Antibody substitutions against the putative regulatory protein EII23_01380

The starting design is an antibody Fv whose heavy and light chain loops both rest on the target, the bacterial putative regulatory protein EII23_01380.

Target sequence: MARERVINIGFGNFVLAGRIVGMVSSASLPMKRLREDARAAGRLIDATQGRKTRSILITDSNHVILSAIQPETLSQRFAQEESS

Starting design: VH: EVQLVQSGAEVKKPGSSVKVSCKASGGTFSDYSFSWVRQAPGQGLEWMGVIILFVDYTNYAQKFQGRVTITADESTSTAYMELSSLRSEDTAVYYCARRSVDEGMGLALAYWGQGTLVTVSS VL: NFMLTQPHSVSESPGKTVTISCTRSSGSIGSRYVQWYQQRPGSAPTTVIYDDSKRPSGVPDRFSGSIDSSSNSASLTISGLKTEDEADYYCQSKSSFKMSWVFGGGTKLTVL

The predicted pose of the binder on its target:
């Protein structure tokens, strides 16, 4: 049951914590190329509602999920889920 | 079929470095992420690190931080692992491994190379 | 930071059932999916269970996986043991936040 826990990634969007490979800051990545490559592969999920991308989550199905939530905030949410 | 073919066995002296290659065949751009896992003689599996190509991201196990470098060449579909400052306890079989995105096997390392024996002796 | 602890060895006769445990040292075993790998001597590991209890194509249904929250452990169960099941078995999990994989210490299964 704990693996079915969800993490709020903004604007009423949630991810299943157990399906996330990892999270990276958008500041660490070439965002234009990343978006283009993920979209072309049909693996882009934009959860920013047009706001600035702050965090990128990578799923076990190699989907790229864009969030406007600060990486520090998401890190705290993920850390809480792993502790429980 | 996805296949991972690694470079041949190596004998190294303490203090030197080794670079092991892992050539992938089959699969698509979205399948390019590589983990490196080693196994000392008679011992268990030990994860060393990962490279995730489409986000240009690497992460290393803390034990190897500062000694391991994982890279890839997308044009040749080849991943590399370099381990420096070798010691006798680094004698092990080194494996490259990948997840299977197309088969939906979650976080499992579905494809493994044949292994590369690195022997560190004086 | 957590460890996965497995028994060093287990043994059982052909046709019988064996269970290999995998106990997580800190944090909940149920927080991440557990995989199981089989490694025959001289060979690379192969996946026999992923996502706690699912079998890859080609893995017989006598292999099963389960989670026990009360003991904070995962288990691999092999029924109808065959001599070809003699191998080393490893459980594996990871932190969803950090891109790192954690293996158990491994269990040698001997089939009498």
């Amino acid at each position: 049951m704990a693996r079915e826990r969800v993490i709020n990634i903004g604007f009423g969007n949630f991810v299943l914590a157990g399906r996330i490979v990892g999270m990276v800051s958008s500041a660490s990545l070439p965002m234009k190329r990343l978006r283009e490559d993920a979209r072309a592969a049909g693996r882009l999920i934009d959860a920013t509602q047009g706001r600035k991308t702050r965090s990128i989550l990578i799923t076990d199905s190699n989907h790229v999920i864009l969030s406007a939530i600060q990486p520090e905030t998401l890190s705290q949410r993920f850390a809480q889920e792993e502790s429980s | 079929e996805v296949q991972l073919v690694q470079s041949g066995a190596e004998v190294k002296k303490p203090g030197s470095s080794v670079k092991v290659s892992c050539k992938a065949s089959g699969g698509t751009f979205s399948d390019y992420s590589f983990s490196w896992v080693r196994q000392a003689p008679g011992q268990g599996l030990e994860w060393m690190g990962v490279i995730i190509l489409f986000v240009d991201y690497t992460n290393y196990a803390q034990k190897f931080q500062g000694r391991v470098t994982i890279t890839a060449d997308e044009s040749t579909s080849t991943a590399y692992m370099e381990l420096s400052s070798l010691r006798s306890e680094d004698t092990a079989v080194y494996y490259c491994a990948r997840r299977s995105v197309d088969e939906g096997m979650g976080l499992a390392l579905a494809y493994w190379g044949q292994g590369t024996l690195v022997t560190v002796s004086s | 930071n957590f460890m996965l602890t497995q028994p060093h060895s287990v043994s059982e006769s052909p046709g019988k059932t064996v269970t290999i445990s995998c106990t997580r040292s800190s944090g909940s075993i149920g927080s991440r999916y557990v995989q199981w790998y089989q490694q025959r001597p001289g060979s690379a590991p192969t996946t026999v269970i992923y996502d706690d209890s699912k079998r890859p194509s080609g893995v017989p249904d006598r292999f099963s996986g389960s989670i026990d929250s009360s003991s904070n452990s995962a288990s691999l169960t092999i029924s109808g043991l065959k001599t070809e099941d003699e191998a080393d078995y490893y459980c594996q999990s990871k932190s969803s936040f950090k891109m790192s994989w954690v293996f158990g210490g491994g269990t040698k299964l001997t089939v009498l």

Numbering runs sequentially along each chain; antibody residues are labelled heavy or light. Heavy CDR2 covers a hydrophobic patch including target Val24, Leu34 and Ile58, while heavy CDR3 meets the target's Asp60 to Asn62 turn. The light chain loops gather around target residues 17 to 22 and reach toward both termini. All structures and effects are computed, not measured, with each effect coming from a comparison of predicted interfaces.

1. What happens with histidine in place of heavy Leu107 and tyrosine in place of light Ser95? Result: The variant is predicted to bind far worse than the starting design. The leucine rests against target Val21 and Asp60, while the serine only grazes target Glu82. The variant cannot be placed reliably, so lost hydrophobic packing and crowding are only possible explanations.

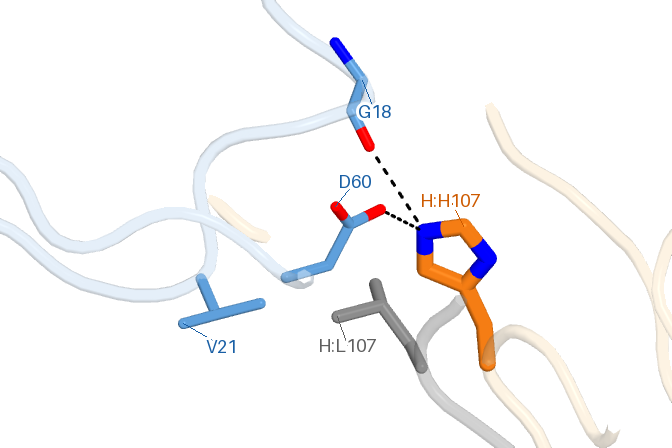
Histidine in place of heavy Leu107, with the old side chain gray, the new one orange, and target Gly18, Val21 and Asp60 blue. The close-ups each come from a single predicted structure, whose polar contacts are dashed; the description keeps to bonds found in a majority of the models.

2. How does the design fare with leucine in place of light Arg32 and glutamate in place of light Ser96? Result: The pair is expected to reduce affinity sharply. The arginine hydrogen-bonds to the backbone of target Ala17 and Ile20, and the serine's backbone bonds to target Glu82. No dependable arrangement emerges, perhaps partly because a leucine side chain cannot donate hydrogen bonds.

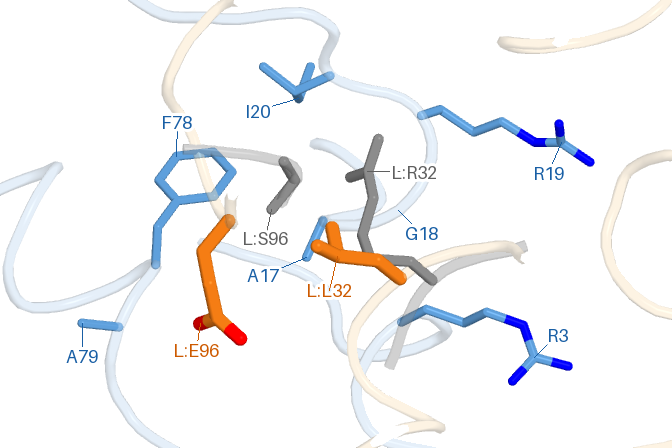
Light Leu32 and Glu96, with target Ala17 to Ile20 and Phe78.

3. What follows from isoleucine in place of heavy Phe54 and serine in place of light Gly30? Result: The pair is predicted to be harmless but no help, and is not kept. Isoleucine retains target Val64 while trading target Ile58 and Asn62 for Arg43. Serine preserves glycine's backbone bond to target Arg3 and adds another. Similar chemistry may explain the similar outcome.

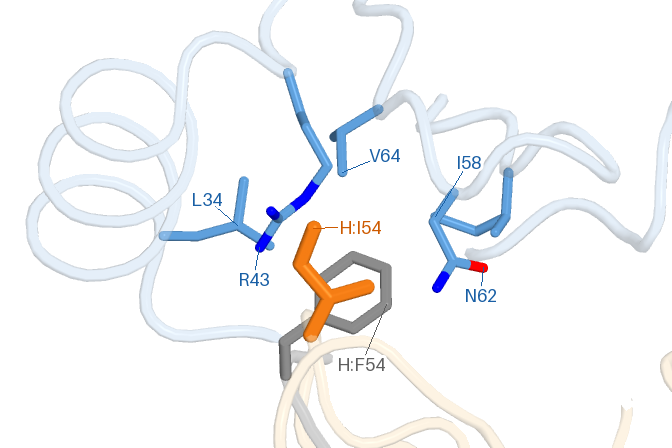
Isoleucine in place of heavy Phe54, with target Arg43, Ile58 and Val64.

4. What about glutamine in place of heavy Ser30 and phenylalanine in place of heavy Val55? Result: Predicted binding is about the same, so the parent sequence stays. The backbone bond from heavy position 30 moves from target Asn62 to Arg43. Phenylalanine keeps valine's contacts with target Leu29, Leu34 and Ile58 and adds Val64, suggesting that this patch has room for a larger hydrophobic group.

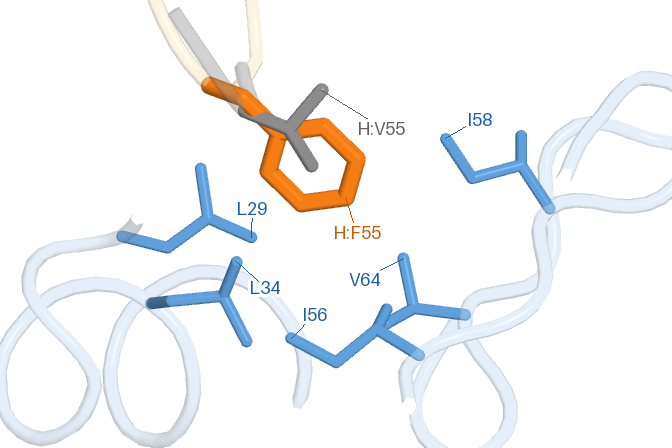
Phenylalanine in place of heavy Val55, with target Leu29, Leu34, Ile58 and Val64.

5. What is the effect of glutamate in place of heavy Gly106 and methionine in place of light Ser96? Result: By the model, this variant is far less likely to bind. The glycine brushes target Arg19 and Asp60, and the serine bonds to target Glu82 through its backbone. The new contacts are uncertain, but either longer side chain could crowd the interface.

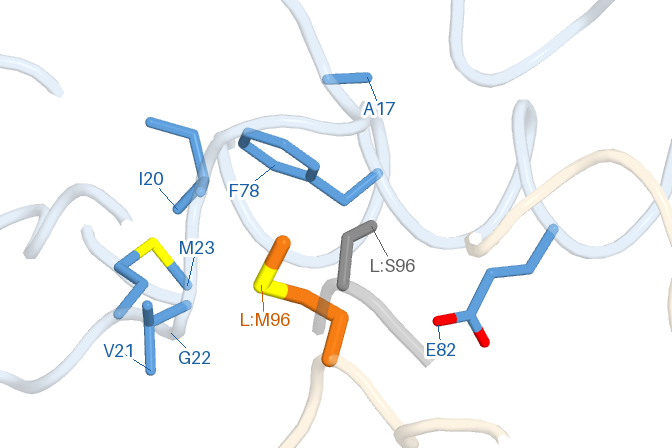
Methionine in place of light Ser96, with target Ile20, Phe78 and Glu82.

6. What if glutamate in place of heavy Gly106 comes with leucine in place of light Lys98? Result: Predicted binding is again far worse, with no trustworthy placement. The lysine has no stable target contact, so suspicion falls on the glutamate shared with round 5, which may bring bulk and negative charge too near target Asp60.

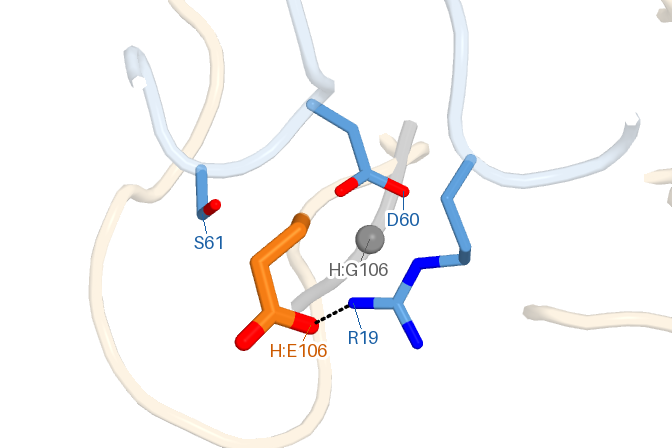
Glutamate in place of heavy Gly106, with target Arg19, Asp60 and Ser61.

7. How do threonine in place of light Ser31 and tyrosine in place of light Asp52 perform? Result: Together they are predicted to be harmful. The serine lies against target Glu82, and the aspartate forms a salt bridge with target Arg3. Neutral tyrosine cannot supply that charge, a plausible cost, though the variant's geometry is unresolved.

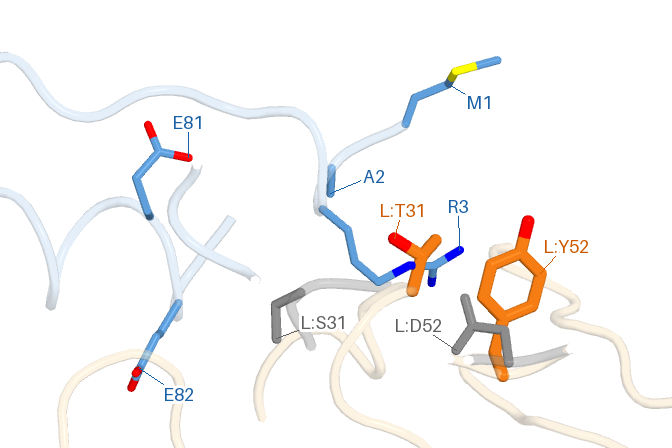
Light Thr31 and Tyr52 laid onto the parent's pose, with target Arg3 and Glu82.

8. What comes of isoleucine in place of light Arg32 and arginine in place of light Lys94? Result: The variant is predicted to bind worse. Both original residues hydrogen-bond to the target backbone, arginine at Ala17 and Ile20, lysine at Val21. No reliable complex shows the cause, but isoleucine lacks a side-chain donor, and arginine may not fit where lysine does.

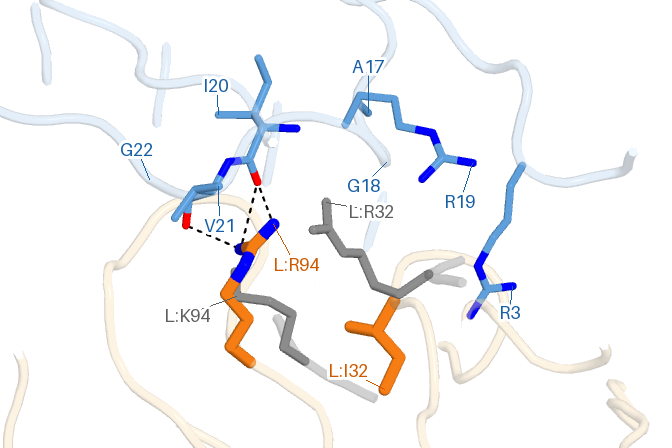
Light Ile32 and Arg94, with target Ala17 to Gly22.

9. What happens with histidine in place of heavy Asp31 and aspartate in place of light Ile29? Result: The pair is expected to enhance affinity and enters the parent sequence. Heavy position 31 goes from grazing target Asn62 to forming a backbone hydrogen bond with it. Light position 29 swaps a faint contact with target Arg3 for faint ones with Arg5 and Glu81. The antibody also shifts, bringing heavy Ile52 onto target Val21 and heavy Tyr57 onto target Gly22, so the gain may be indirect.

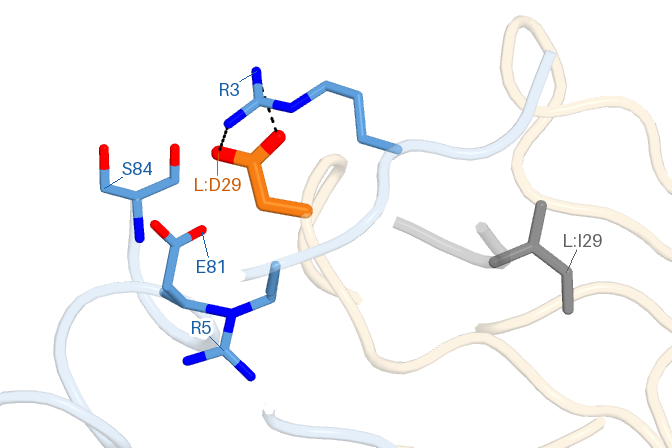
Aspartate in place of light Ile29, the old binder laid onto the new pose, with target Arg3, Arg5 and Glu81.

10. What about aspartate back in place of heavy His31, with serine in place of light Phe97? Result: This is predicted to be helpful, and both are carried forward. Heavy position 31 loses its bond to target Asn62, while heavy Arg99 regains one. Serine touches target Ala79, as phenylalanine does. These contacts do not clearly explain the gain, but the histidine appears dispensable.

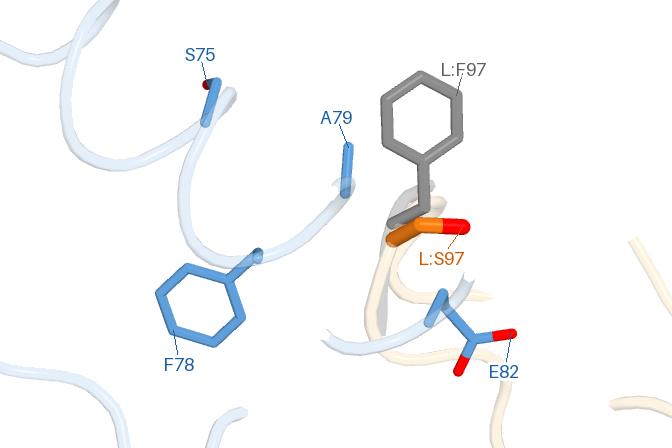
Serine in place of light Phe97, with target Phe78 and Ala79.

11. How does the design respond to serine in place of light Gly30 and aspartate in place of light Tyr33? Result: A large loss of affinity is expected. Tyrosine hydrogen-bonds to target Glu4 and lies against Glu4, Gly18 and Arg19, whereas aspartate merely skims Arg19. Light position 30 makes no lasting contact either way, and serine there is tolerated in round 3, so losing tyrosine is the likelier cause.

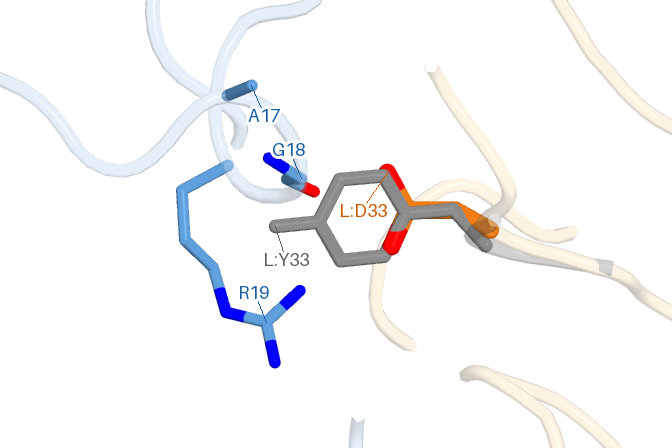
Aspartate in place of light Tyr33, the old binder laid onto the new pose, with target Gly18 and Arg19.

12. What follows from tyrosine in place of light Lys94 and leucine in place of light Ser96? Result: The model makes this variant less likely to bind. In the parent sequence, both residues now bond to the backbone of target Ala17, and lysine also to that of Ile20. With the antibody shifted, tyrosine bonds to target Val21 and leucine meets target Ile20, Gly22 and Phe78. The added packing apparently fails to repay the lost polar contacts, which include light Arg32's salt bridge to target Glu4.

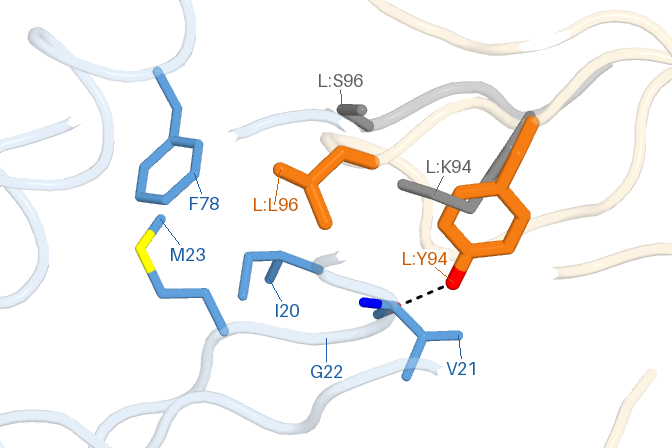
Light Tyr94 and Leu96, the old binder laid onto the new pose, with target Ile20, Val21 and Phe78.

13. What is the effect of aspartate in place of heavy Gly106 and proline in place of light Asp51? Result: The pair is predicted to be very harmful. Proline removes the charge that pairs with target Arg19, and an acid again replaces the glycine beside target Asp60. Either could be responsible, and the model settles on no clear arrangement.

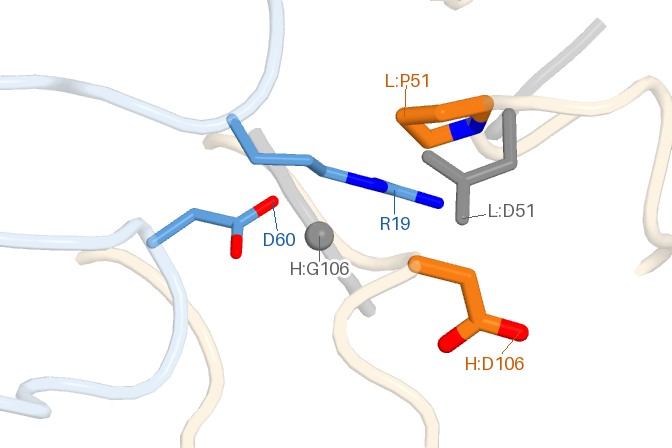
Heavy Asp106 and light Pro51 laid onto the parent's pose, with target Arg19 and Asp60.

14. How do methionine in place of light Lys94 and glutamate in place of light Ser96 fare? Result: The variant is predicted to bind far worse. Its placement is uncertain, but neither new side chain can donate the original hydrogen bonds to the target backbone around Ala17 and Ile20, which may account for the loss.

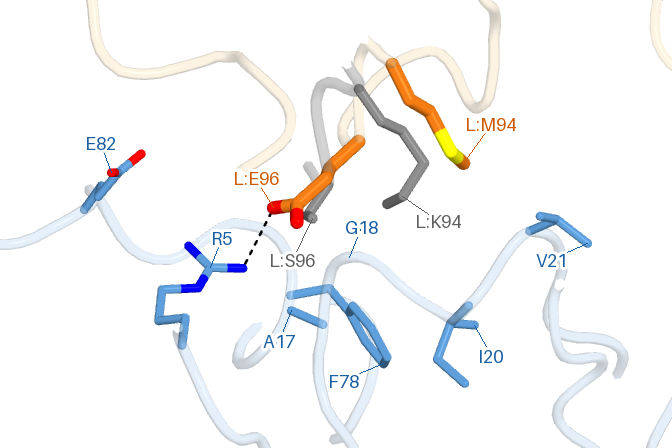
Light Met94 and Glu96, with target Ala17, Gly18 and Ile20.

15. What comes of isoleucine in place of heavy Val55 and arginine in place of light Ser31? Result: The variant is predicted to bind better and becomes the parent sequence. Valine by now touches only target Ile58, while isoleucine also reaches Val24 and Leu34. Arginine just brushes target Ala2, where serine has no consistent contact. Fuller hydrophobic packing is the likelier reason, though neither substitution is tested alone.

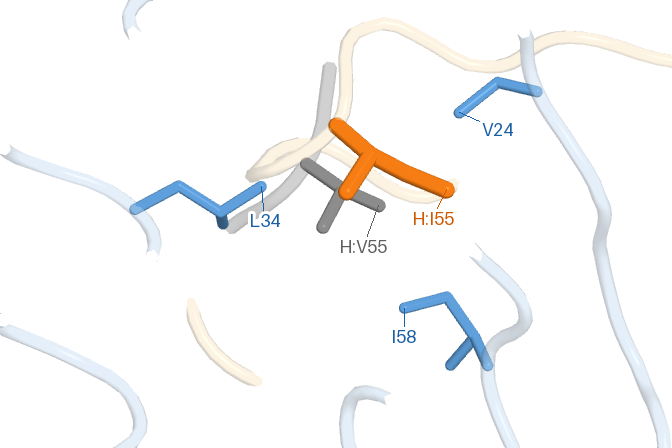
Isoleucine in place of heavy Val55, with target Val24, Leu34 and Ile58.

16. What happens with phenylalanine in place of heavy Ile52 and leucine in place of heavy Val101? Result: They are expected to reduce affinity. Both keep their partners, target Val21 for the first and target Ser61 and Asn62 for the second. Despite new contacts elsewhere, heavy Ile55 loses target Val24 and light Arg32 loses its salt bridge to target Glu4, suggesting that the extra bulk disturbs the wider fit.

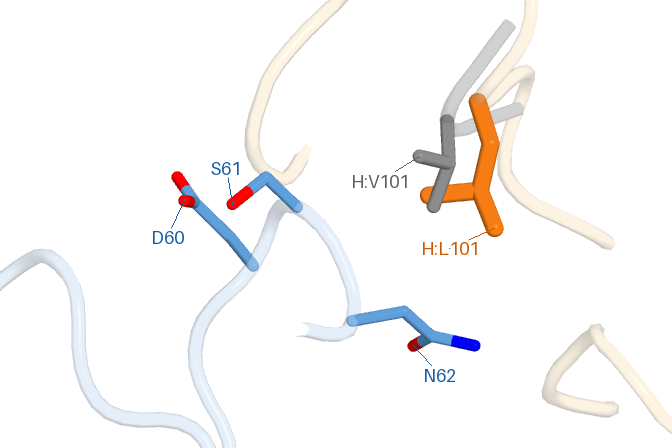
Leucine in place of heavy Val101, with target Asp60, Ser61 and Asn62.

17. What about arginine in place of light Tyr33 and valine in place of light Ser96? Result: Binding is far less likely, by the model. Arginine forms a salt bridge with target Glu4 but lacks tyrosine's contact with target Arg19. Valine trades serine's bond to target Ala17 for contacts with target Ile20, Gly22, Met23 and Phe78. The antibody shifts and heavy CDR2 loses some of its packing, which may outweigh these additions.

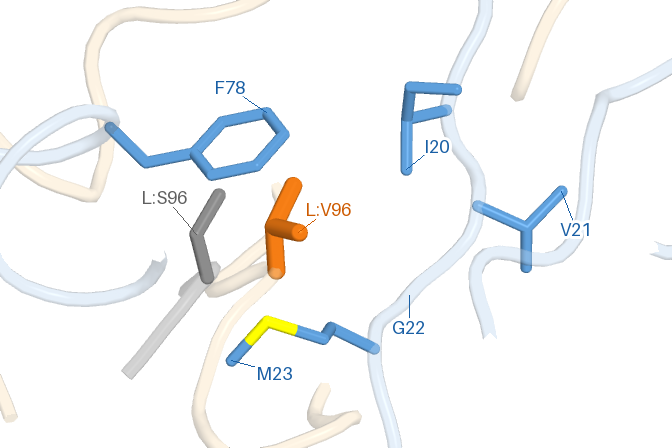
Valine in place of light Ser96, the old binder laid onto the new pose, with target Ile20, Met23 and Phe78.

The best design overall comes from round 15 and carries heavy Ile55 with light Asp29, Arg31 and Ser97. Its interface is modelled with confidence, and it is predicted to bind far better than the start.

Final design: VH: EVQLVQSGAEVKKPGSSVKVSCKASGGTFSDYSFSWVRQAPGQGLEWMGVIILFIDYTNYAQKFQGRVTITADESTSTAYMELSSLRSEDTAVYYCARRSVDEGMGLALAYWGQGTLVTVSS VL: NFMLTQPHSVSESPGKTVTISCTRSSGSDGRRYVQWYQQRPGSAPTTVIYDDSKRPSGVPDRFSGSIDSSSNSASLTISGLKTEDEADYYCQSKSSSKMSWVFGGGTKLTVL

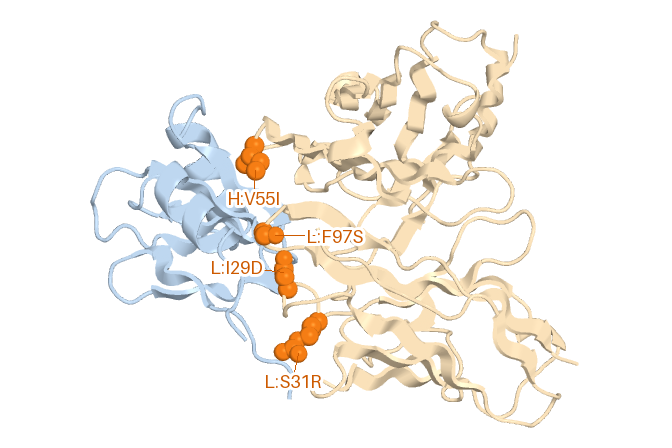
The whole final complex, with the target pale blue, the binder pale orange, and side chains that differ from the start as orange spheres.

On the heavy chain, the predictions favor hydrophobic side chains at positions 52, 54, 55 and 57, covering target Val21, Val24, Leu34 and Ile58, with isoleucine at 52 and 55. Heavy Arg99 supplies hydrogen bonds to the target's Asp60 to Asn62 turn, against which heavy Val101 and Leu107 rest.

On the light chain, they favor Arg32 and Tyr33 facing target Glu4, an acid at position 51 for target Arg19, and the donors Lys94 and Ser96 for the target backbone. They disfavor acids at heavy 106, enlarging heavy 52 and 101 together, and the replacements tried at light 32, 33, 51, 94 and 96, even those that add packing. Because substitutions come in pairs, each single-position preference remains an inference.